# Changing a minibinder against a DUF551 domain-containing protein

The target is a DUF551 domain-containing protein from Neisseriaceae.

Target sequence: MTPERIEQERLAFEERMAELYPTNPQTERVGEEYSRLGTQYKWEGWQARAAQSEWISVEDRLPEAGENILIILGKGRCVRCSIYEPELEEFERLDVTHWQPFRPPAADPAA

Starting binder: GMSLADKVVEKIRKIFEDNGVDPPDLKFSERIVRDVLNGNEVEVPISKNMNFTLESIEDAFAVFSIMFPELDEEELDELLDEVEEEMQ

Backbone model:
């Protein structure tokens, strides 16, 4: 994740902690780590989950050759595709700005 | 009577012919419709570098809009809505 995306996720995480623990959210930090070990573990889990569902900008990173991905076409239709040789111009022609790795649910062990 | 796949293919044929889609492209599109309505996945090459995997009639219609820009998108949307209602 980019630094900006990490900050967005941190804000969302802390808002959720305040919702769950309104008297004391336990979100005090020293640098980039939370003072409470339980909060730090929750934050690490939050980040790992967010990274698995991240939509990736084609301008930041293209898929690898041979990768199966999800893309969003016009009118919001999500479609699965495979890429032989990733080229930015192909995505631009389809007006596709973001992609996500496709992973079948039955093959995803709990991490 | 006619199967759902036969009905959809017949309507697509009319729309595609009225808008000048070449016969081989029409025939390929009819096969896509039959396959996805039978519950099969269909691989469609969009370019030399990219294949789409179609799993549903919605996927098929999205690809038709890309492959055939001469088609009227409103007409395709109305047909898709009609097909989806029959699938209920």
């Amino acid at each position: 994740m980019t630094p900006e995306r990490i900050e967005q996720e941190r804000l969302a995480f802390e808002e959720r902690m305040a919702e769950l623990y309104p008297t004391n959210p336990q979100t005090e930090r020293v640098g980039e780590e939370y003072s409470r070990l339980g909060t730090q573990y929750k934050w690490e889990g939050w980040q790992a989950r967010a990274a698995q569902s991240e939509w990736i900008s084609v301008e930041d990173r293209l898929p690898e050759a041979g990768e199966n991905i999800l893309i969003i076409l016009g009118k919001g239709r999500c479609v699965r595709c495979s890429i032989y040789e990733p080229e930015l111009e192909e995505f631009e022609r389809l007006d596709v700005t973001h992609w996500q790795p496709f992973r079948p649910p039955a093959a995803d062990p709990a991490a | 009577g006619m199967s759902l796949a036969d009905k959809v293919v017949e309507k697509i044929r009319k729309i595609f012919e009225d808008n000048g889609v070449d016969p081989p492209d029409l025939k390929f599109s009819e096969r896509i419709v039959r396959d996805v309505l039978n519950g099969n996945e269909v691989e469609v090459p969009i370019s030399k570098n990219m294949n789409f995997t179609l799993e549903s009639i919605e996927d098929a219609f999205a690809v038709f809009s890309i492959m055939f820009p001469e088609l009227d998108e409103e007409e395709l949307d109305e047909l898709l809505d009609e097909v989806e209602e029959e699938m209920q």

All structures and outcomes here are computed rather than measured, with each effect judged by comparing predicted interfaces.

## K48L and E58I

With the starting binder as the reference, what do K48L in a loop and E58I in helix 3 do?

Prediction: The design ranks far lower, with no reliable binding pose. In the reference, K48 only grazes target Y84, while E58 rests against target R77. Losing an acid beside that arginine may hurt, but the two changes cannot be separated.

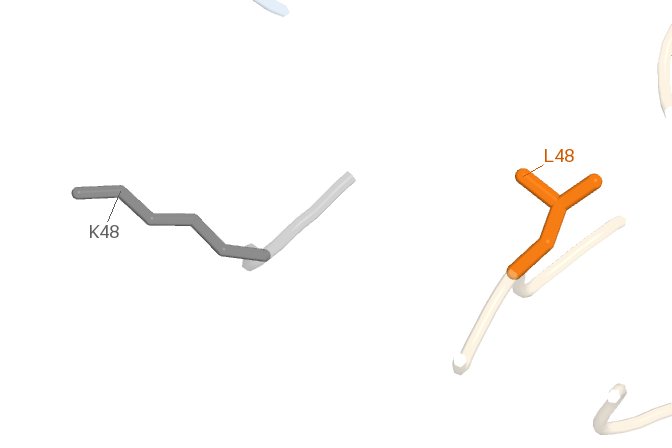
K48L is overlaid on the reference pose, old side chain gray and new orange, with no target residue (blue in other close-ups) near enough to draw. Each close-up shows one of several predicted models, with close polar atoms joined by dashes; the description keeps to bonds found in a majority of the models.

## N51D and F52Y

How does strand 2 respond to N51D and F52Y?

Prediction: The ranking is essentially unchanged. D51 keeps the backbone hydrogen bond to target S82 and the contacts with target Y84. Y52 still packs against target I71, L73, V79 and C81, though no longer L94, suggesting that this hydrophobic patch accepts either aromatic ring. The reference stays.

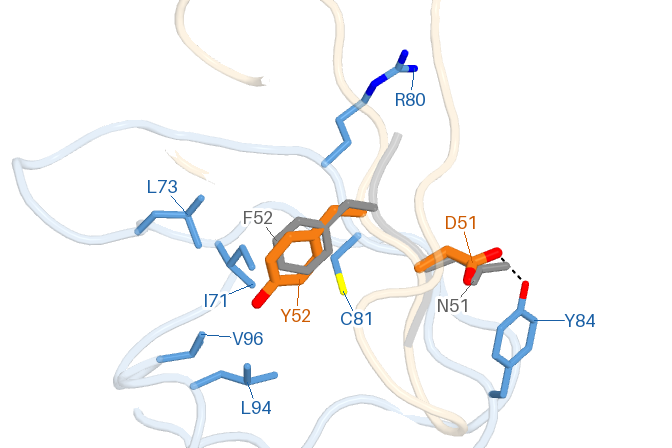
N51D and F52Y are shown with target I71, L73, C81, Y84 and L94.

## E41D and F52Q

What follows from the loop change E41D together with F52Q?

Prediction: This pair is computed to be strongly unfavorable, leaving the pose uncertain. Binder E41 forms a salt bridge with target R80 in the reference, and a shorter acid may not reach. The likelier cost is trading F52's ring for a polar amide on a hydrophobic patch.

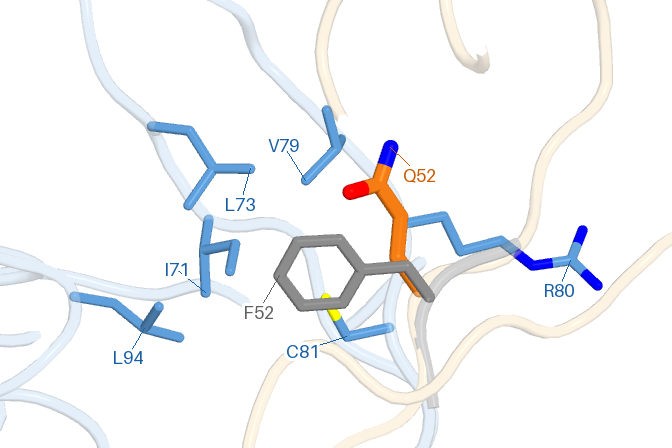
F52Q is shown with target I71, L73, V79, C81 and L94.

## I66V and E73D

What if two side chains shrink, through I66V in helix 3 and E73D in helix 4?

Prediction: The design ranks level with the reference, which stays. Binder I66 touches target L73 and L94, whereas valine reaches only L73. Binder D73 still lies against target K75 but loses the salt bridge. Neither lost contact seems essential.

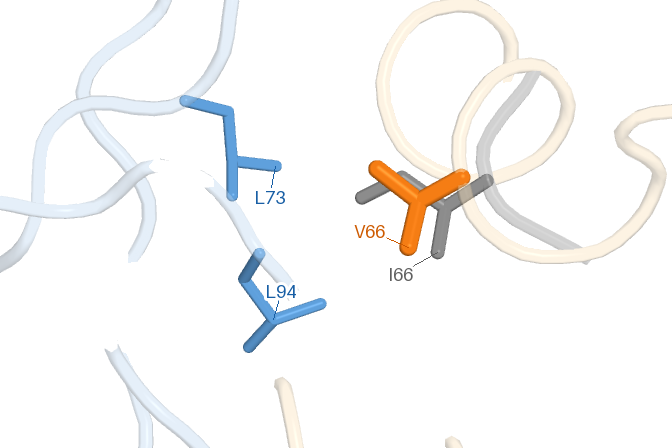
I66V is shown with target L73 and L94.

## S56E and I66W

What comes of S56E, in a loop, combined with I66W?

Prediction: No dependable pose emerges, and the design ranks much lower. The changes replace a serine that hydrogen-bonds to target R77 and an isoleucine set against two target leucines. Either larger side chain could crowd the interface.

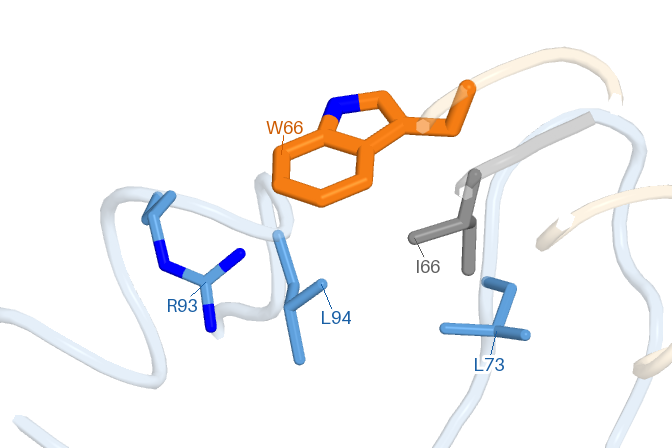
I66W is overlaid on the reference pose with target L73, R93 and L94.

## E41D and E73D

How does the binder fare with both E41D and E73D?

Prediction: The pair is computed to be neutral and is not kept. D41 gives up the salt bridge to target R80, while D73 this time retains one to target K75. Since E41D is tolerated here, F52Q probably caused the earlier loss of the pose.

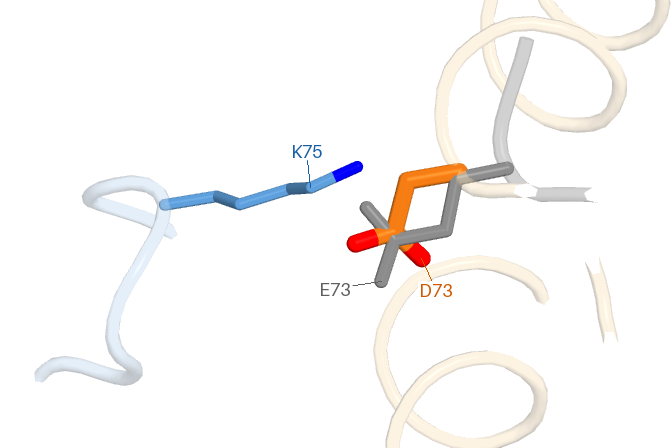
E73D is shown with target K75.

## N51Q and D77L

What is the effect of N51Q alongside D77L in helix 4?

Prediction: The ranking hardly moves, so the reference remains. Q51 loses its contacts with target Y84 but keeps the backbone bond to target S82, which suggests that strand pairing matters more here than the side chain. Binder L77 forfeits the aspartate's salt bridge to target K75 at no evident cost.

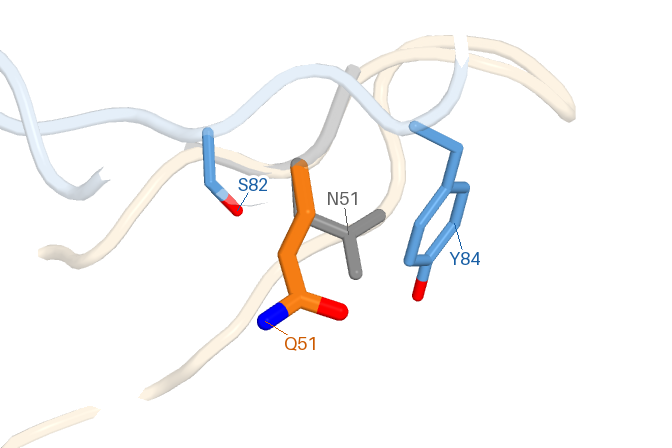
N51Q is shown with target S82 and Y84.

## N49H and A62Y

What happens with N49H, just before strand 2, and A62Y in helix 3?

Prediction: The design ranks lower. Like the asparagine, H49 bonds to the backbone of target Y84 and E85, and it also reaches target E87. Y62 adds target L73 to alanine's contact with target R77, while binder I66 loses target L94. The rings may disturb a close fit, but these contacts do not clearly explain the drop.

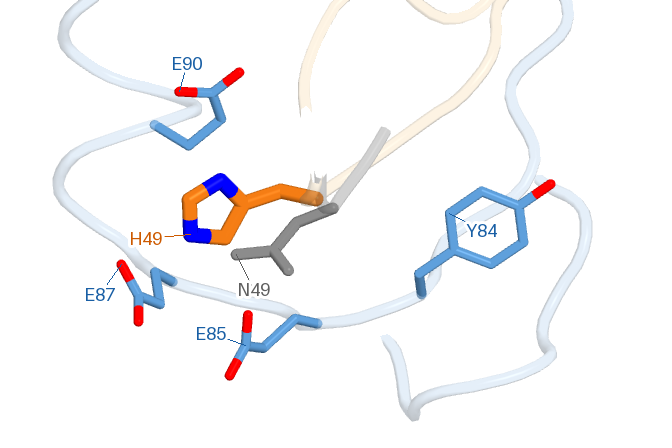
N49H is shown with target Y84, E85, E87 and E90.

## N49M and D59E

Where do N49M and the helix 3 change D59E leave the design?

Prediction: It ranks far lower and has no trustworthy pose. Methionine lacks the amide with which N49 can hydrogen-bond to the target's loop around E85. Glutamate keeps D59's charge, but its length may spoil the salt bridge to target R77. Either could be responsible.

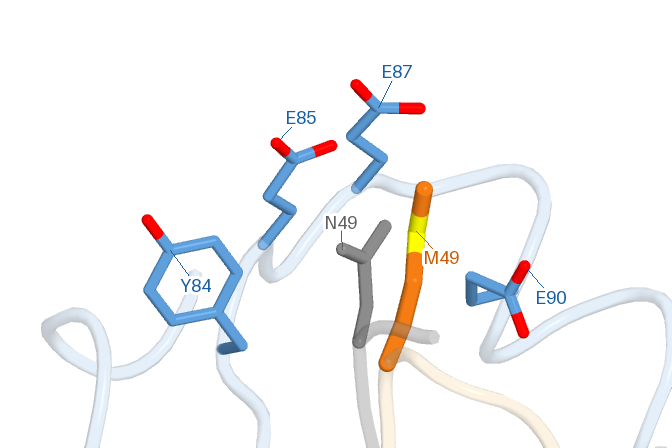
N49M is shown with target Y84, E85, E87 and E90.

## I66A and E73A

What results from the alanine changes I66A and E73A?

Prediction: The computed effect is negligible, and the reference holds. A66 keeps target L73 but loses L94, and A73 merely brushes target K75 where glutamate made a salt bridge. Neither position appears to need a long side chain.

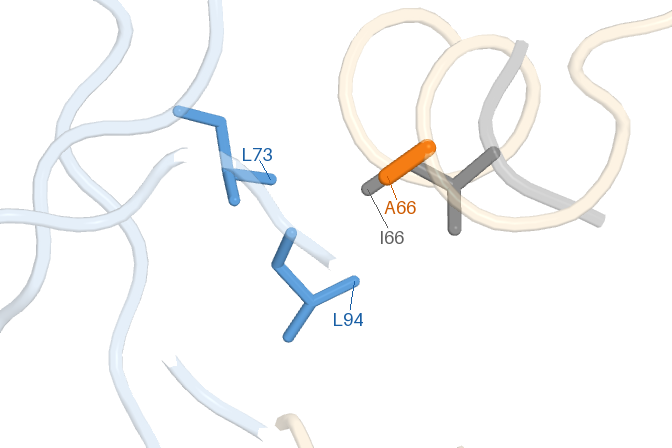
I66A is shown with target L73 and L94.

## F52E and D59L

How do F52E and D59L affect the interface?

Prediction: Together they are computed to be highly unfavorable, and the pose becomes unreliable. F52E brings a charge to the target's hydrophobic patch, while D59L removes the acid paired with target R77. Both look like chemical mismatches, though neither is tested alone.

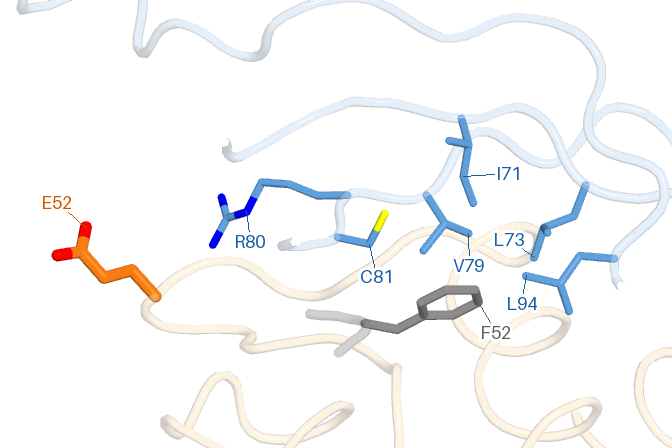
F52E is overlaid on the reference pose with target I71, L73, V79, C81 and L94.

## I12L and E55V

What do I12L in helix 1 and E55V in a loop do?

Prediction: The design ranks about the same and is set aside. Position 12 makes no steady target contact with either residue. V55 loses glutamate's salt bridge to target R80, which therefore seems dispensable.

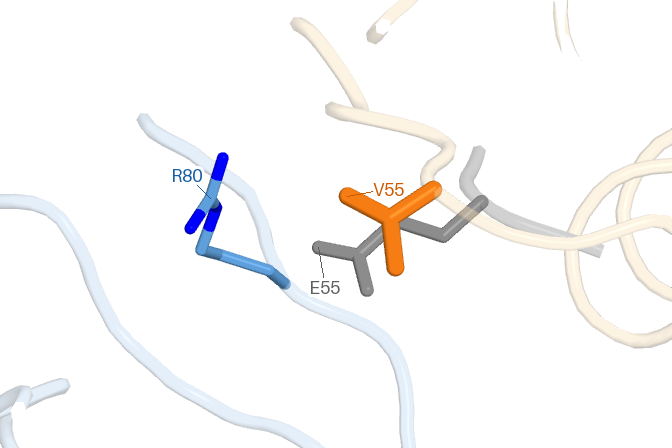
E55V is shown with target R80.

## I46L and E73N

What about I46L in strand 1, paired with E73N?

Prediction: The combination is computed to be unfavorable. I46 lightly touches target R93 and L94, and leucine retains only R93. N73 loses the salt bridge to target K75, but so does the tolerated alanine. Suspicion thus falls on I46L, perhaps because β-branched isoleucine suits a strand better.

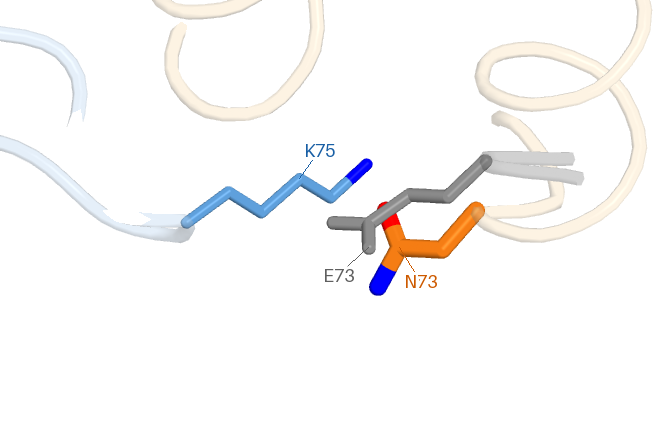
E73N is shown with target K75.

## E43R and E55L

How does the design rank with E43R in strand 1 and E55L?

Prediction: It sits roughly even with the reference, which is retained. Position 43 has no steady target contact before or after. L55, like valine, drops the salt bridge to target R80 without apparent penalty, even as binder S47 loses its hydrogen bond to target E90.

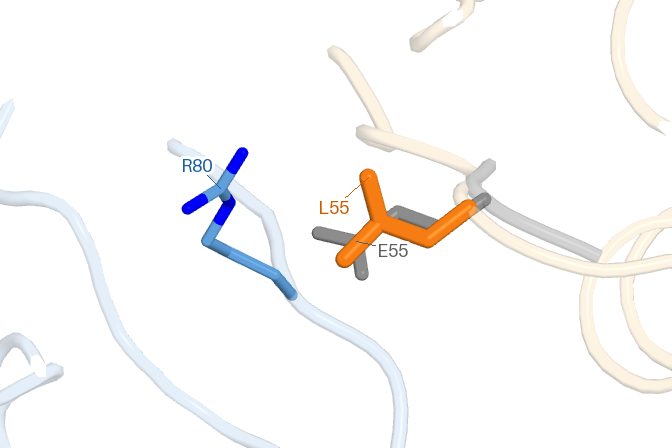
E55L is shown with target R80.

## S65D and L76K

What follows from S65D in helix 3 and L76K in helix 4?

Prediction: This design ranks higher and becomes the reference. Neither original residue holds a steady target contact, nor does K76. D65, however, gains a salt bridge to target K75 as binder D77 loses its own. An acid may be better placed at position 65, although L76K could contribute indirectly.

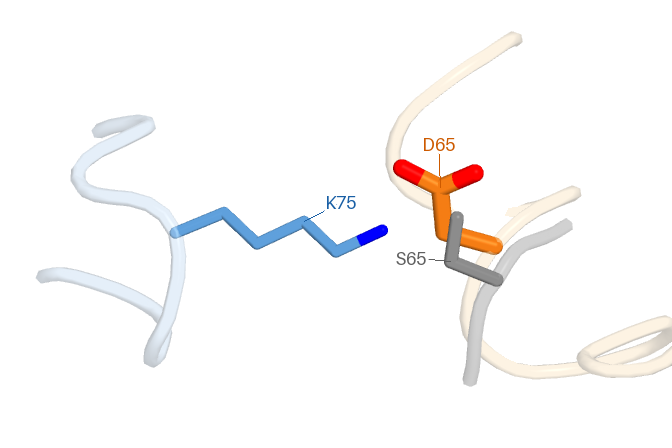
S65D is shown with target K75.

## I32L and E41R

On this reference, what do I32L in helix 2 and E41R do?

Prediction: The pair is computed to be favorable and is carried forward. Position 32 makes no steady target contact in either form. R41 replaces a salt bridge to target R80 with a nearby like charge, which would ordinarily repel. The contacts do not explain the gain, and neither change can be credited alone.

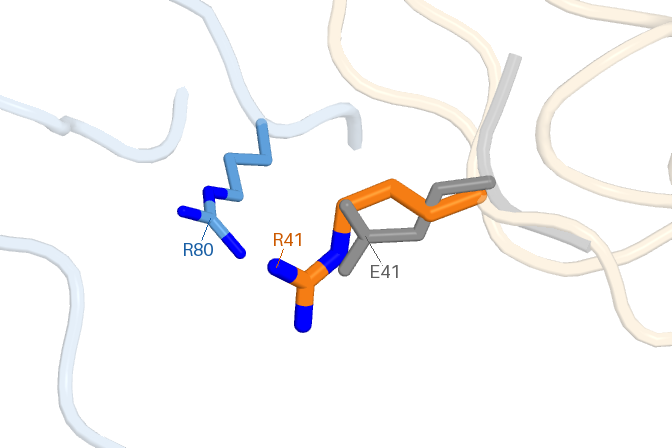
E41R is shown with target R80, the old binder overlaid on the new pose.

## The final design

The best design carries I32L, E41R, S65D and L76K. It ranks far higher than the start, with a confidently predicted interface.

Final sequence: GMSLADKVVEKIRKIFEDNGVDPPDLKFSERLVRDVLNGNRVEVPISKNMNFTLESIEDAFAVFDIMFPELDEEEKDELLDEVEEEMQ

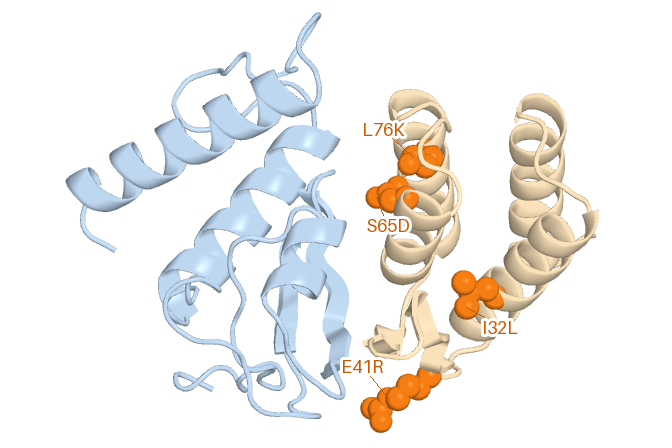
The final complex has the target in pale blue, the binder in pale orange and the changed side chains as orange spheres.

## What this target wants

The predictions favor a binder strand that pairs with the target's backbone, with binder N49, N51 and T53 bonding to target Y84, S82 and R80. Position 51 tolerates aspartate or glutamine, whereas asparagine is the safest choice at 49. Hydrophobic packing accompanies this pairing: in the final design, binder M50 meets target I83 and L94, and binder F52 meets target L73, V79 and C81. Position 52 appears to need a large hydrophobic side chain such as phenylalanine or tyrosine.

The predictions also favor acids near target K75 and R77. In the final model, binder D65 and D77 form salt bridges with target R77, and binder E73 with target K75. Individual bridges are often expendable, including those from binder positions 41 and 55 to target R80. Small to medium hydrophobic residues suffice at binder position 66.

The clearest thing to avoid is a polar or charged replacement for the ring at 52. Bulky rings at 62 or 66, I46L, and changes to K48, N49, S56, E58 or D59 also warrant caution: all appear in lower-ranking designs, though always alongside a second change.